# Fitting a minibinder to a bacterial DUF4442 protein

The target is a bacterial DUF4442 domain-containing protein: MALTFKERFKHNLFLWFFGLTKVRMILFCRPKIVDITDEKVVLYIPLNRQTRNHIKSMYIGTMTVGADLVTGLTAMLSIRRSKRKIILIFKDLNATFLKRAEGDTYFTCNDVKKIESAVRKVIASKDRVNINIPIIATVPEKCGTESVAEFNITLSMKEY

The starting design is a 77-residue minibinder: HLSDAEAERIFAGFLAELEERLDDYAANNDISDEAVVRREMRKILIEAVHKHYGPGVNPSDALEALDEYVRDLVAAQ

The site is largely helical. The target's Phe5, Phe9, Leu13, Phe14, Trp16 and Phe17 offer a hydrophobic surface, accompanied by the positive charges of Lys6, Arg8, Lys10, Lys22, Arg30 and Lys32.

All structures and outcomes here are computed predictions, judged at the interface, rather than measurements. Each trial makes substitutions in the template, meaning the best design so far. Residues below belong to the binder unless identified as the target's.

## 1. Isoleucine in place of Leu66

Leu66, in helix 3, rests against target Phe9. What is the binding verdict on isoleucine here?

Prediction: Unfavorable, with weaker binding. No reliable bound arrangement emerges. Isoleucine branches nearer the backbone, which may suit this helical position poorly.

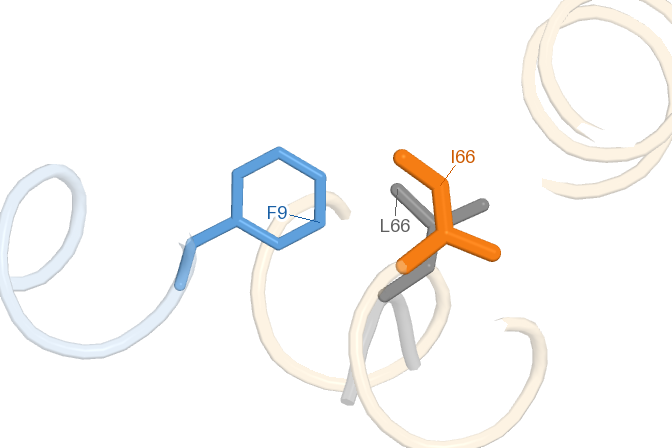
Isoleucine in place of Leu66 beside target Phe9, with the old side chain gray, the new one orange and the target blue. Only one of the repeated predictions is pictured each time, with dashes for its possible hydrogen bonds; the discussion ignores those that don't recur across predictions.

## 2. Methionine in place of Tyr69

Tyr69, in helix 3, lies against target Phe5, Lys6 and Phe9. Does the methionine variant gain or lose affinity?

Prediction: It loses affinity. Its placement on the target becomes uncertain, perhaps because a flexible, unbranched chain offers a less defined packing surface.

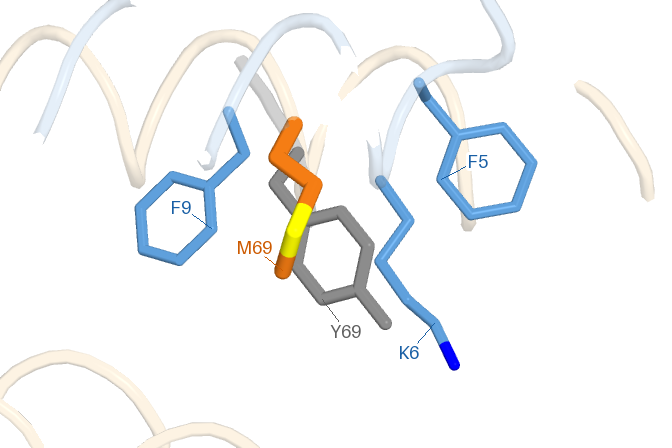
Methionine in place of Tyr69, with target Phe5, Lys6 and Phe9.

## 3. Tyrosine in place of Phe11, leucine in place of Tyr69

Phe11, in helix 1, meets target Leu13, Phe14 and Phe17, while Tyr69 covers target Phe5, Lys6 and Phe9. Which binds more tightly, variant or template?

Prediction: The template does. The variant cannot be placed with confidence. Burying a hydroxyl at position 11 could be costly, but this trial cannot separate the substitutions.

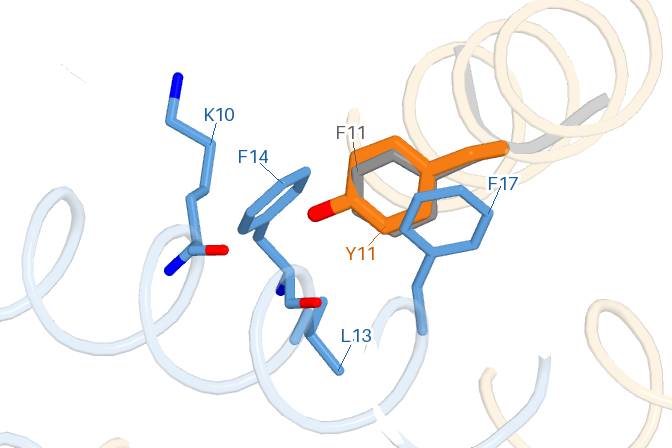
Tyrosine in place of Phe11, laid onto the earlier design's pose, with target Lys10, Leu13, Phe14 and Phe17.

## 4. Phenylalanine in place of Tyr53

Tyr53, in helix 2, touches target Trp16 and Leu20. Does the variant bind more tightly than the template?

Prediction: Yes, more tightly, and it becomes the template. Phe53 meets target Trp16 and Phe17, Val57 reaches target Trp16, and Leu2 gains a backbone hydrogen bond with target Lys22. Removing the hydroxyl probably lets the ring settle among nonpolar neighbors.

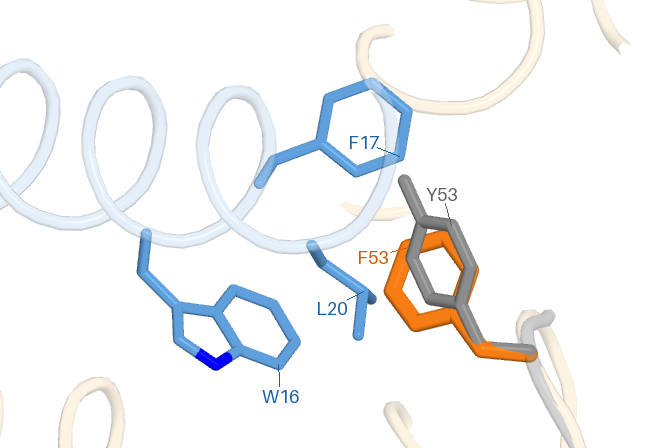
Phenylalanine in place of Tyr53, with target Trp16, Phe17 and Leu20.

## 5. Tyrosines in place of Asp4 and Ala7

In helix 1, Asp4 forms a salt bridge with target Lys22, and Ala7 sits against target Phe17. Could you say whether these substitutions favor binding?

Prediction: No, they are strongly unfavorable. No dependable complex emerges. Losing the charge pair, crowding alanine's small space, or both could be responsible.

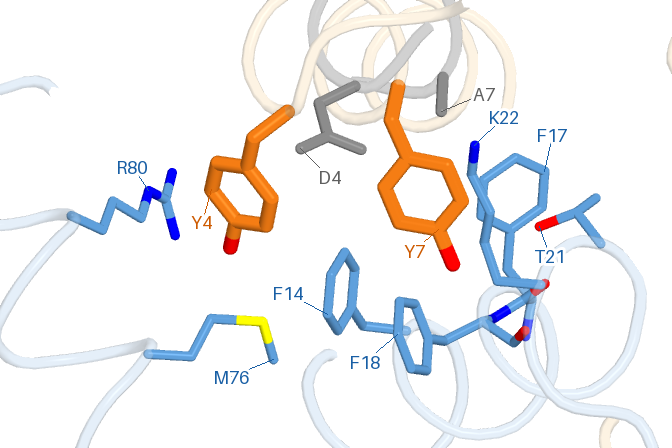
Tyrosines in place of Asp4 and Ala7, with target residues including Phe14, Phe17 and Lys22.

## 6. Leucine in place of Asn58

Asn58, in a loop, only grazes target Trp16. Would the leucine variant outcompete the template?

Prediction: Plausibly not; they look evenly matched, so the template stays. Leucine is just as peripheral, and Ser60 loses its hydrogen bond to target Arg30. The added hydrophobic surface apparently finds little to cover.

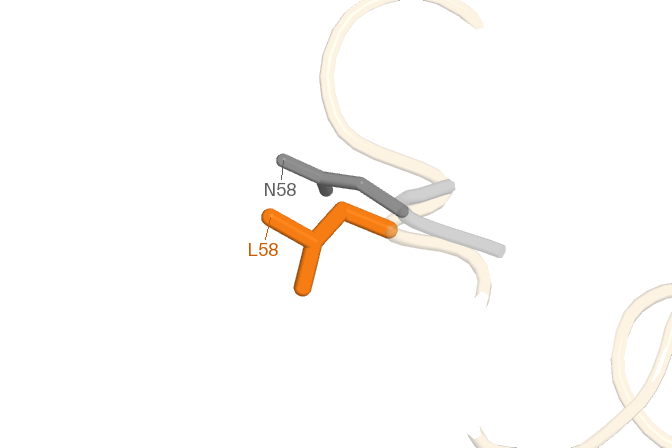
Leucine in place of Asn58, with no target residue near enough to draw.

## 7. Leucine in place of Tyr69

Tyr69 still contacts target Phe5, Lys6 and Phe9. What is the verdict on leucine alone?

Prediction: Indifferent, with no real change, and tyrosine stays. Leucine keeps these contacts, though Glu19 loses its salt bridge to target Lys6. A ring seems optional here, which casts suspicion on Tyr11 in trial 3, although that template differs.

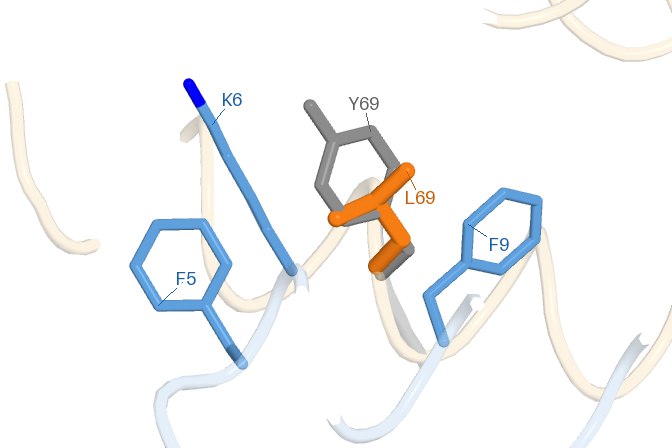
Leucine in place of Tyr69, with target Phe5, Lys6 and Phe9.

## 8. Methionine in place of Val49, valine in place of Tyr69

Val49, in helix 2, touches target Trp16, and Tyr69 spans target Phe5, Lys6 and Phe9. Does this variant gain or lose affinity?

Prediction: It loses affinity. Met49 retains target Trp16, but Val69 reaches only target Phe9. The binder's Phe14, Glu19 and Leu22 also lose contacts. Valine may be too short, though methionine could share the blame.

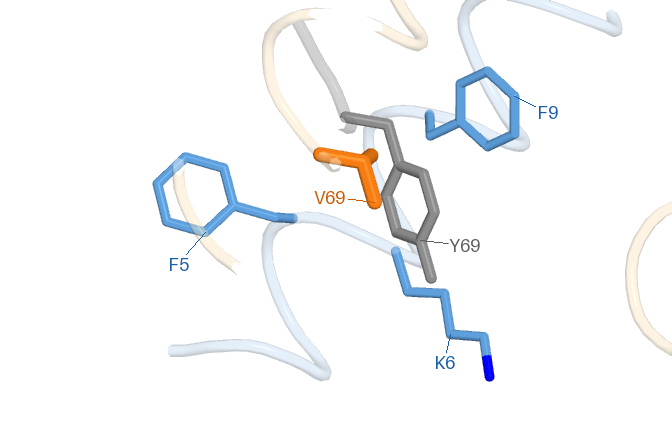
Valine in place of Tyr69, with target Phe5, Lys6 and Phe9.

## 9. Glutamate in place of Leu2

Leu2, in the opening loop, has a backbone hydrogen bond with target Lys22. Which binds more tightly, variant or template?

Prediction: The template does. Glu2 makes no lasting target contact, although its charge complements lysine. The substitution may shift the loop.

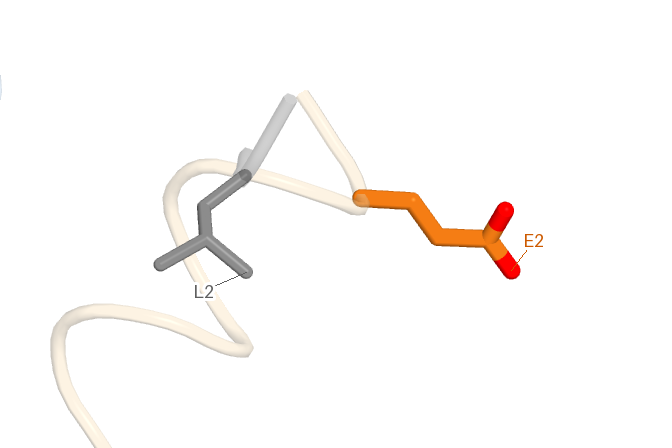
Glutamate in place of Leu2, with the old binder laid onto the new pose and no target residue near enough to draw.

## 10. Serine in place of Leu2, histidine in place of Phe11

Leu2 hydrogen-bonds with target Lys22, while Phe11 nestles among target Leu13, Phe14 and Phe17. Does the variant bind more tightly?

Prediction: No, far less tightly. Ser2 has no stable contact, His11 loses target Leu13, and Ser60 loses its bond to target Arg30. Polar histidine probably suits the hydrophobic cluster poorly, but its effect is not isolated.

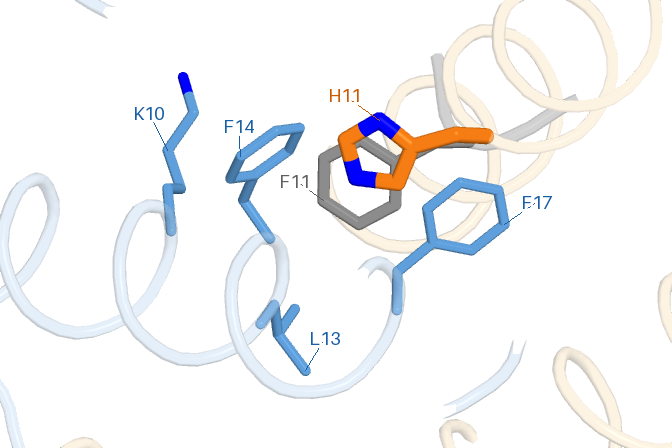
Histidine in place of Phe11, with target Lys10, Leu13, Phe14 and Phe17.

## 11. Aspartate in place of Ser3, methionine in place of Phe14

Loop residue Ser3 brushes target Lys22, and the binder's Phe14, in helix 1, leans on target Trp16. Would you call this pair favorable?

Prediction: Neutral, so the template stays. Asp3 finds no steady partner, and Met14 switches to target Leu13. Asn58 gains a backbone hydrogen bond with target Trp16, while Leu2, Phe53 and Ser60 lose contacts. Gains and losses may cancel.

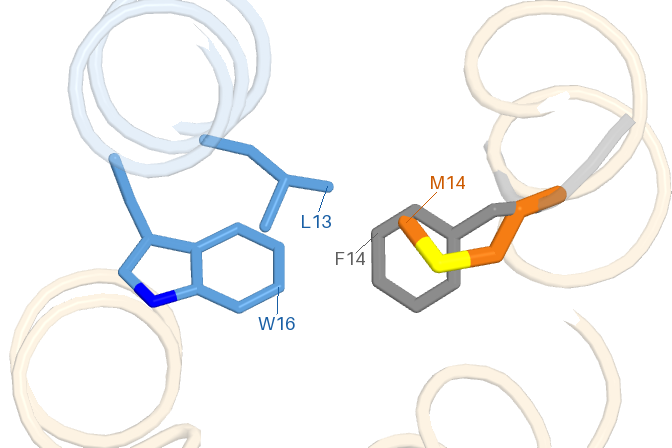
Methionine in place of binder Phe14, with target Leu13 and Trp16.

## 12. Serine in place of Glu64, phenylalanine in place of Tyr69

In helix 3, Glu64 forms salt bridges with target Arg30 and Lys32, and Tyr69 meets target Phe5, Lys6 and Phe9. Would this variant outcompete the template?

Prediction: Yes, plausibly it would, and both substitutions carry forward. Ser64 hydrogen-bonds to target Lys32, and Phe69 keeps tyrosine's partners. Glu19 and Asp23 lose their salt bridges to target Lys6, so the contacts do not readily explain the gain.

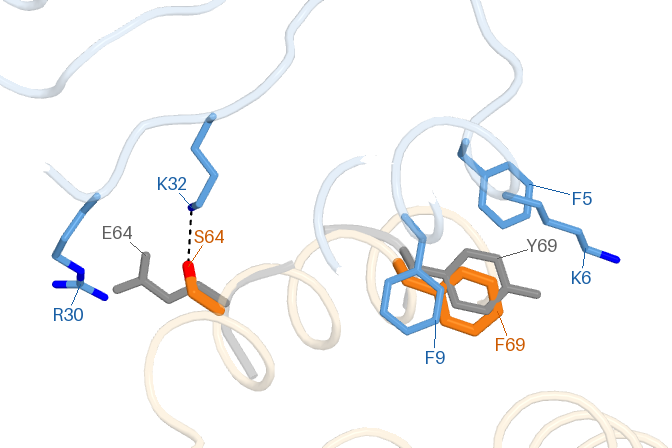
Serine in place of Glu64 and phenylalanine in place of Tyr69, with target Phe5, Lys6, Phe9, Arg30 and Lys32.

## 13. Threonine in place of Ser60, valine in place of Glu68

In helix 3, Ser60 now only skims target Arg30, as Glu68 does target Arg8 and Lys32. What is the binding verdict?

Prediction: Unfavorable, with much weaker binding. Thr60 remains marginal, Val68 has no steady partner, and Ser64 loses its bond to target Lys32, although Val57 regains target Trp16. Branching near the backbone may strain the helix, and the lost negative charge may also matter.

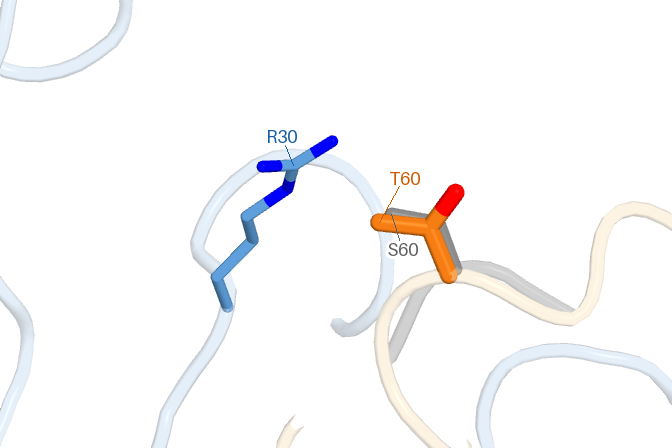
Threonine in place of Ser60, with target Arg30.

## 14. Methionine in place of Phe11, glycine in place of Glu19

In helix 1, Phe11 contacts target Leu13, Phe14 and Phe17, and Glu19 forms a salt bridge with target Lys10. Is affinity gained or lost?

Prediction: Much affinity is lost. Met11 keeps the same partners, the salt bridge disappears, and Leu15 shifts from target Lys10 to target Leu13. Glycine may also loosen the helix, though neither substitution is tested alone.

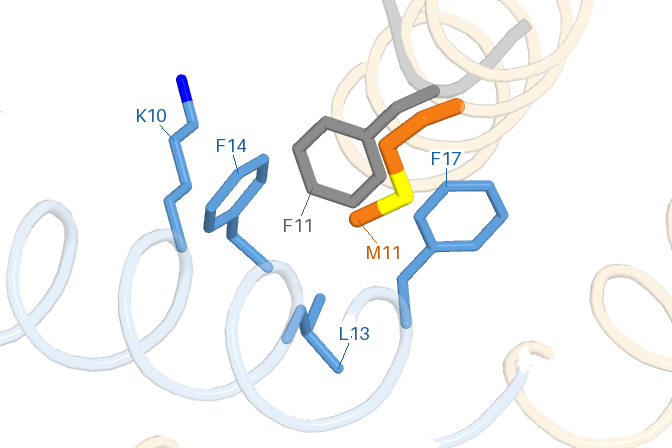
Methionine in place of Phe11, with target Lys10, Leu13, Phe14 and Phe17.

## 15. Glutamate in place of Leu2, tyrosine in place of Ser60

Leu2 has its backbone bond with target Lys22, while Ser60 scarcely reaches target Arg30. Which binds more tightly, variant or template?

Prediction: Neither; they look equivalent, and the template stays. Glu2 disengages, but Tyr60 lies against target Arg30 and Glu68 against target Lys32. This packing may offset the penalty seen in trial 9.

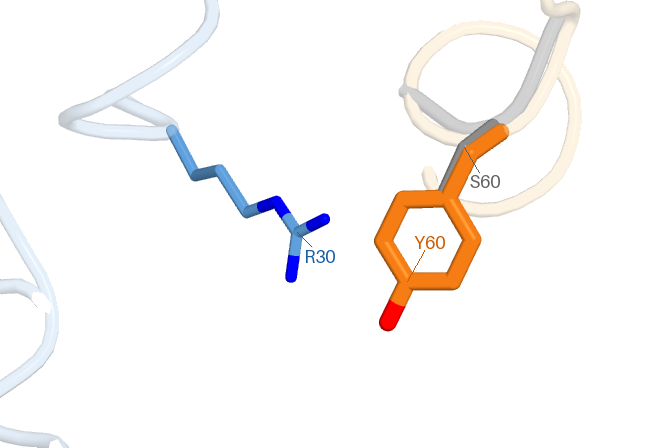
Tyrosine in place of Ser60, with target Arg30.

## 16. Isoleucine in place of Ala65

Ala65, in helix 3, touches only target Phe9. Does the isoleucine variant bind more tightly?

Prediction: Yes, more tightly, and it becomes the template. Ile65 reaches target Phe9, Asn12, Leu13 and Lys32, although Asp61 loses contact with target Trp16. The larger side chain probably fills space that alanine leaves empty.

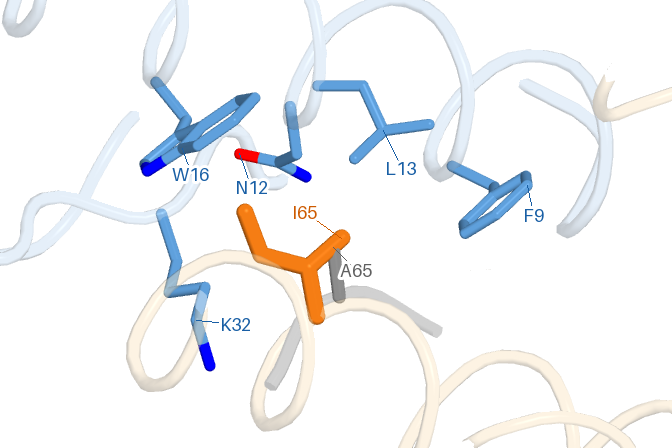
Isoleucine in place of Ala65, with target Phe9, Asn12, Leu13, Trp16 and Lys32.

## 17. Methionine in place of Phe53, tyrosine in place of Asp61

Phe53 rests on target Trp16 and Phe17, while Asp61, in helix 3, forms a salt bridge with target Arg30. Could you say whether this pair favors binding?

Prediction: Yes, strongly, and both substitutions carry forward. Met53 keeps the same partners. Tyr61 contacts target Trp16, Ile26, Leu27, Arg30, Pro31 and Lys32, and hydrogen-bonds to that proline's backbone. Ser60 and Glu68 gain hydrogen bonds to target Arg30 and Tyr44 respectively, while Leu2 loses its bond. Tyrosine's broad fit is a likely reason, though methionine may contribute.

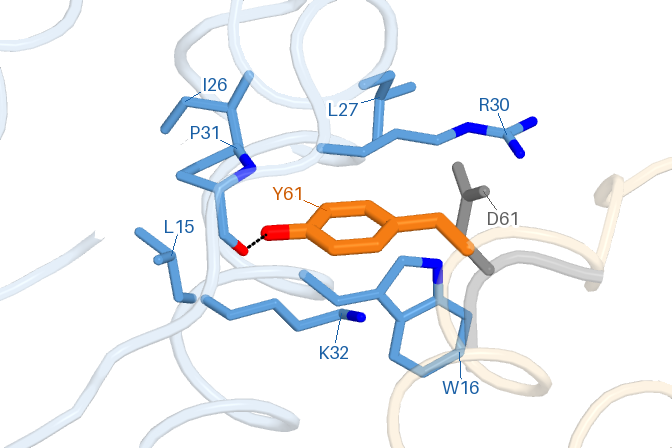
Tyrosine in place of Asp61, with target residues including Trp16, Ile26, Leu27, Arg30, Pro31 and Lys32.

## 18. Arginine in place of Tyr61

Tyr61 occupies the pocket lined by target Trp16, Ile26, Leu27 and Arg30 through Lys32. Would the arginine variant outcompete the template?

Prediction: No, plausibly it would lose by a wide margin. Arg61 hydrogen-bonds to the backbone of target Arg30 and Pro31, but abandons target Ile26 and Leu27 and brings positive charge near target Lys32. Ser60, Ser64 and Ile65 also lose contacts. Repulsion and poorer packing probably outweigh the backbone bonds.

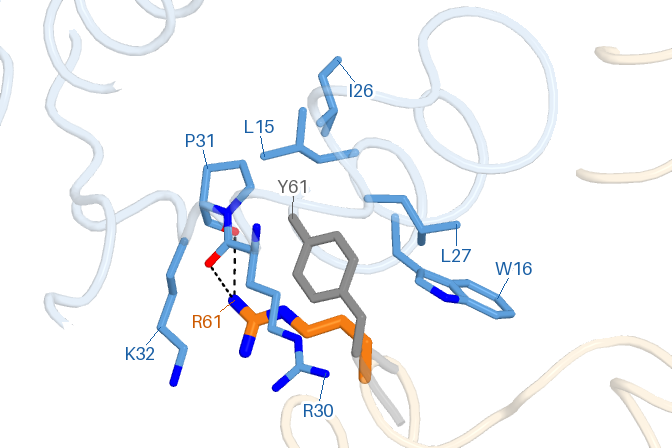
Arginine in place of Tyr61, with target residues including Trp16, Ile26, Leu27, Arg30, Pro31 and Lys32.

## What this target wants

The best design, from trial 17, is predicted to bind far better than the start: HLSDAEAERIFAGFLAELEERLDDYAANNDISDEAVVRREMRKILIEAVHKHMGPGVNPSYALSILDEFVRDLVAAQ

It carries Met53, Tyr61, Ser64, Ile65 and Phe69, and its interface is modelled with confidence.

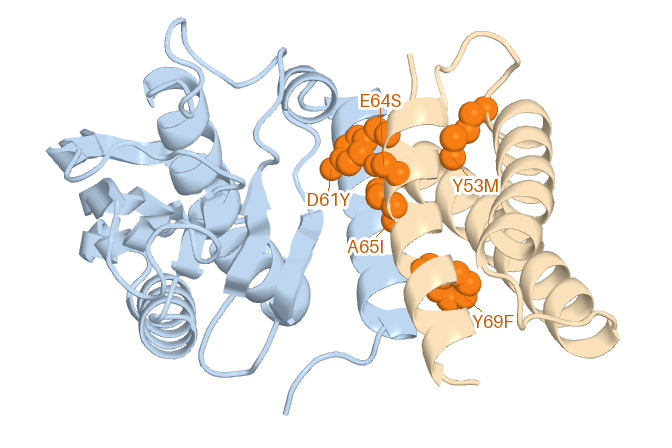
The final complex, with the target pale blue, the binder pale orange and side chains that differ from the start as orange spheres.

The predictions favor broad hydrophobic coverage: phenylalanine at 11 against target Leu13, Phe14 and Phe17, a nonpolar residue at 53 against target Trp16 and Phe17, and isoleucine at 65 with leucine at 66 over target Phe9. Position 69 accepts an aromatic ring or leucine. At 61, they favor tyrosine, which combines packing with a hydrogen bond to the target's backbone. Around this core, Asp4, Glu19, Glu68 and Asp72 pair with the target's positive charges, although some starting salt bridges appear dispensable.

The predictions argue against isoleucine at 66, methionine at 69, arginine at 61 and glutamate alone at 2. Less certainly, because these substitutions come in pairs, they also discourage polar rings at 11, bulk at 4 and 7, glycine at 19, and threonine or valine at the positions tried in helix 3.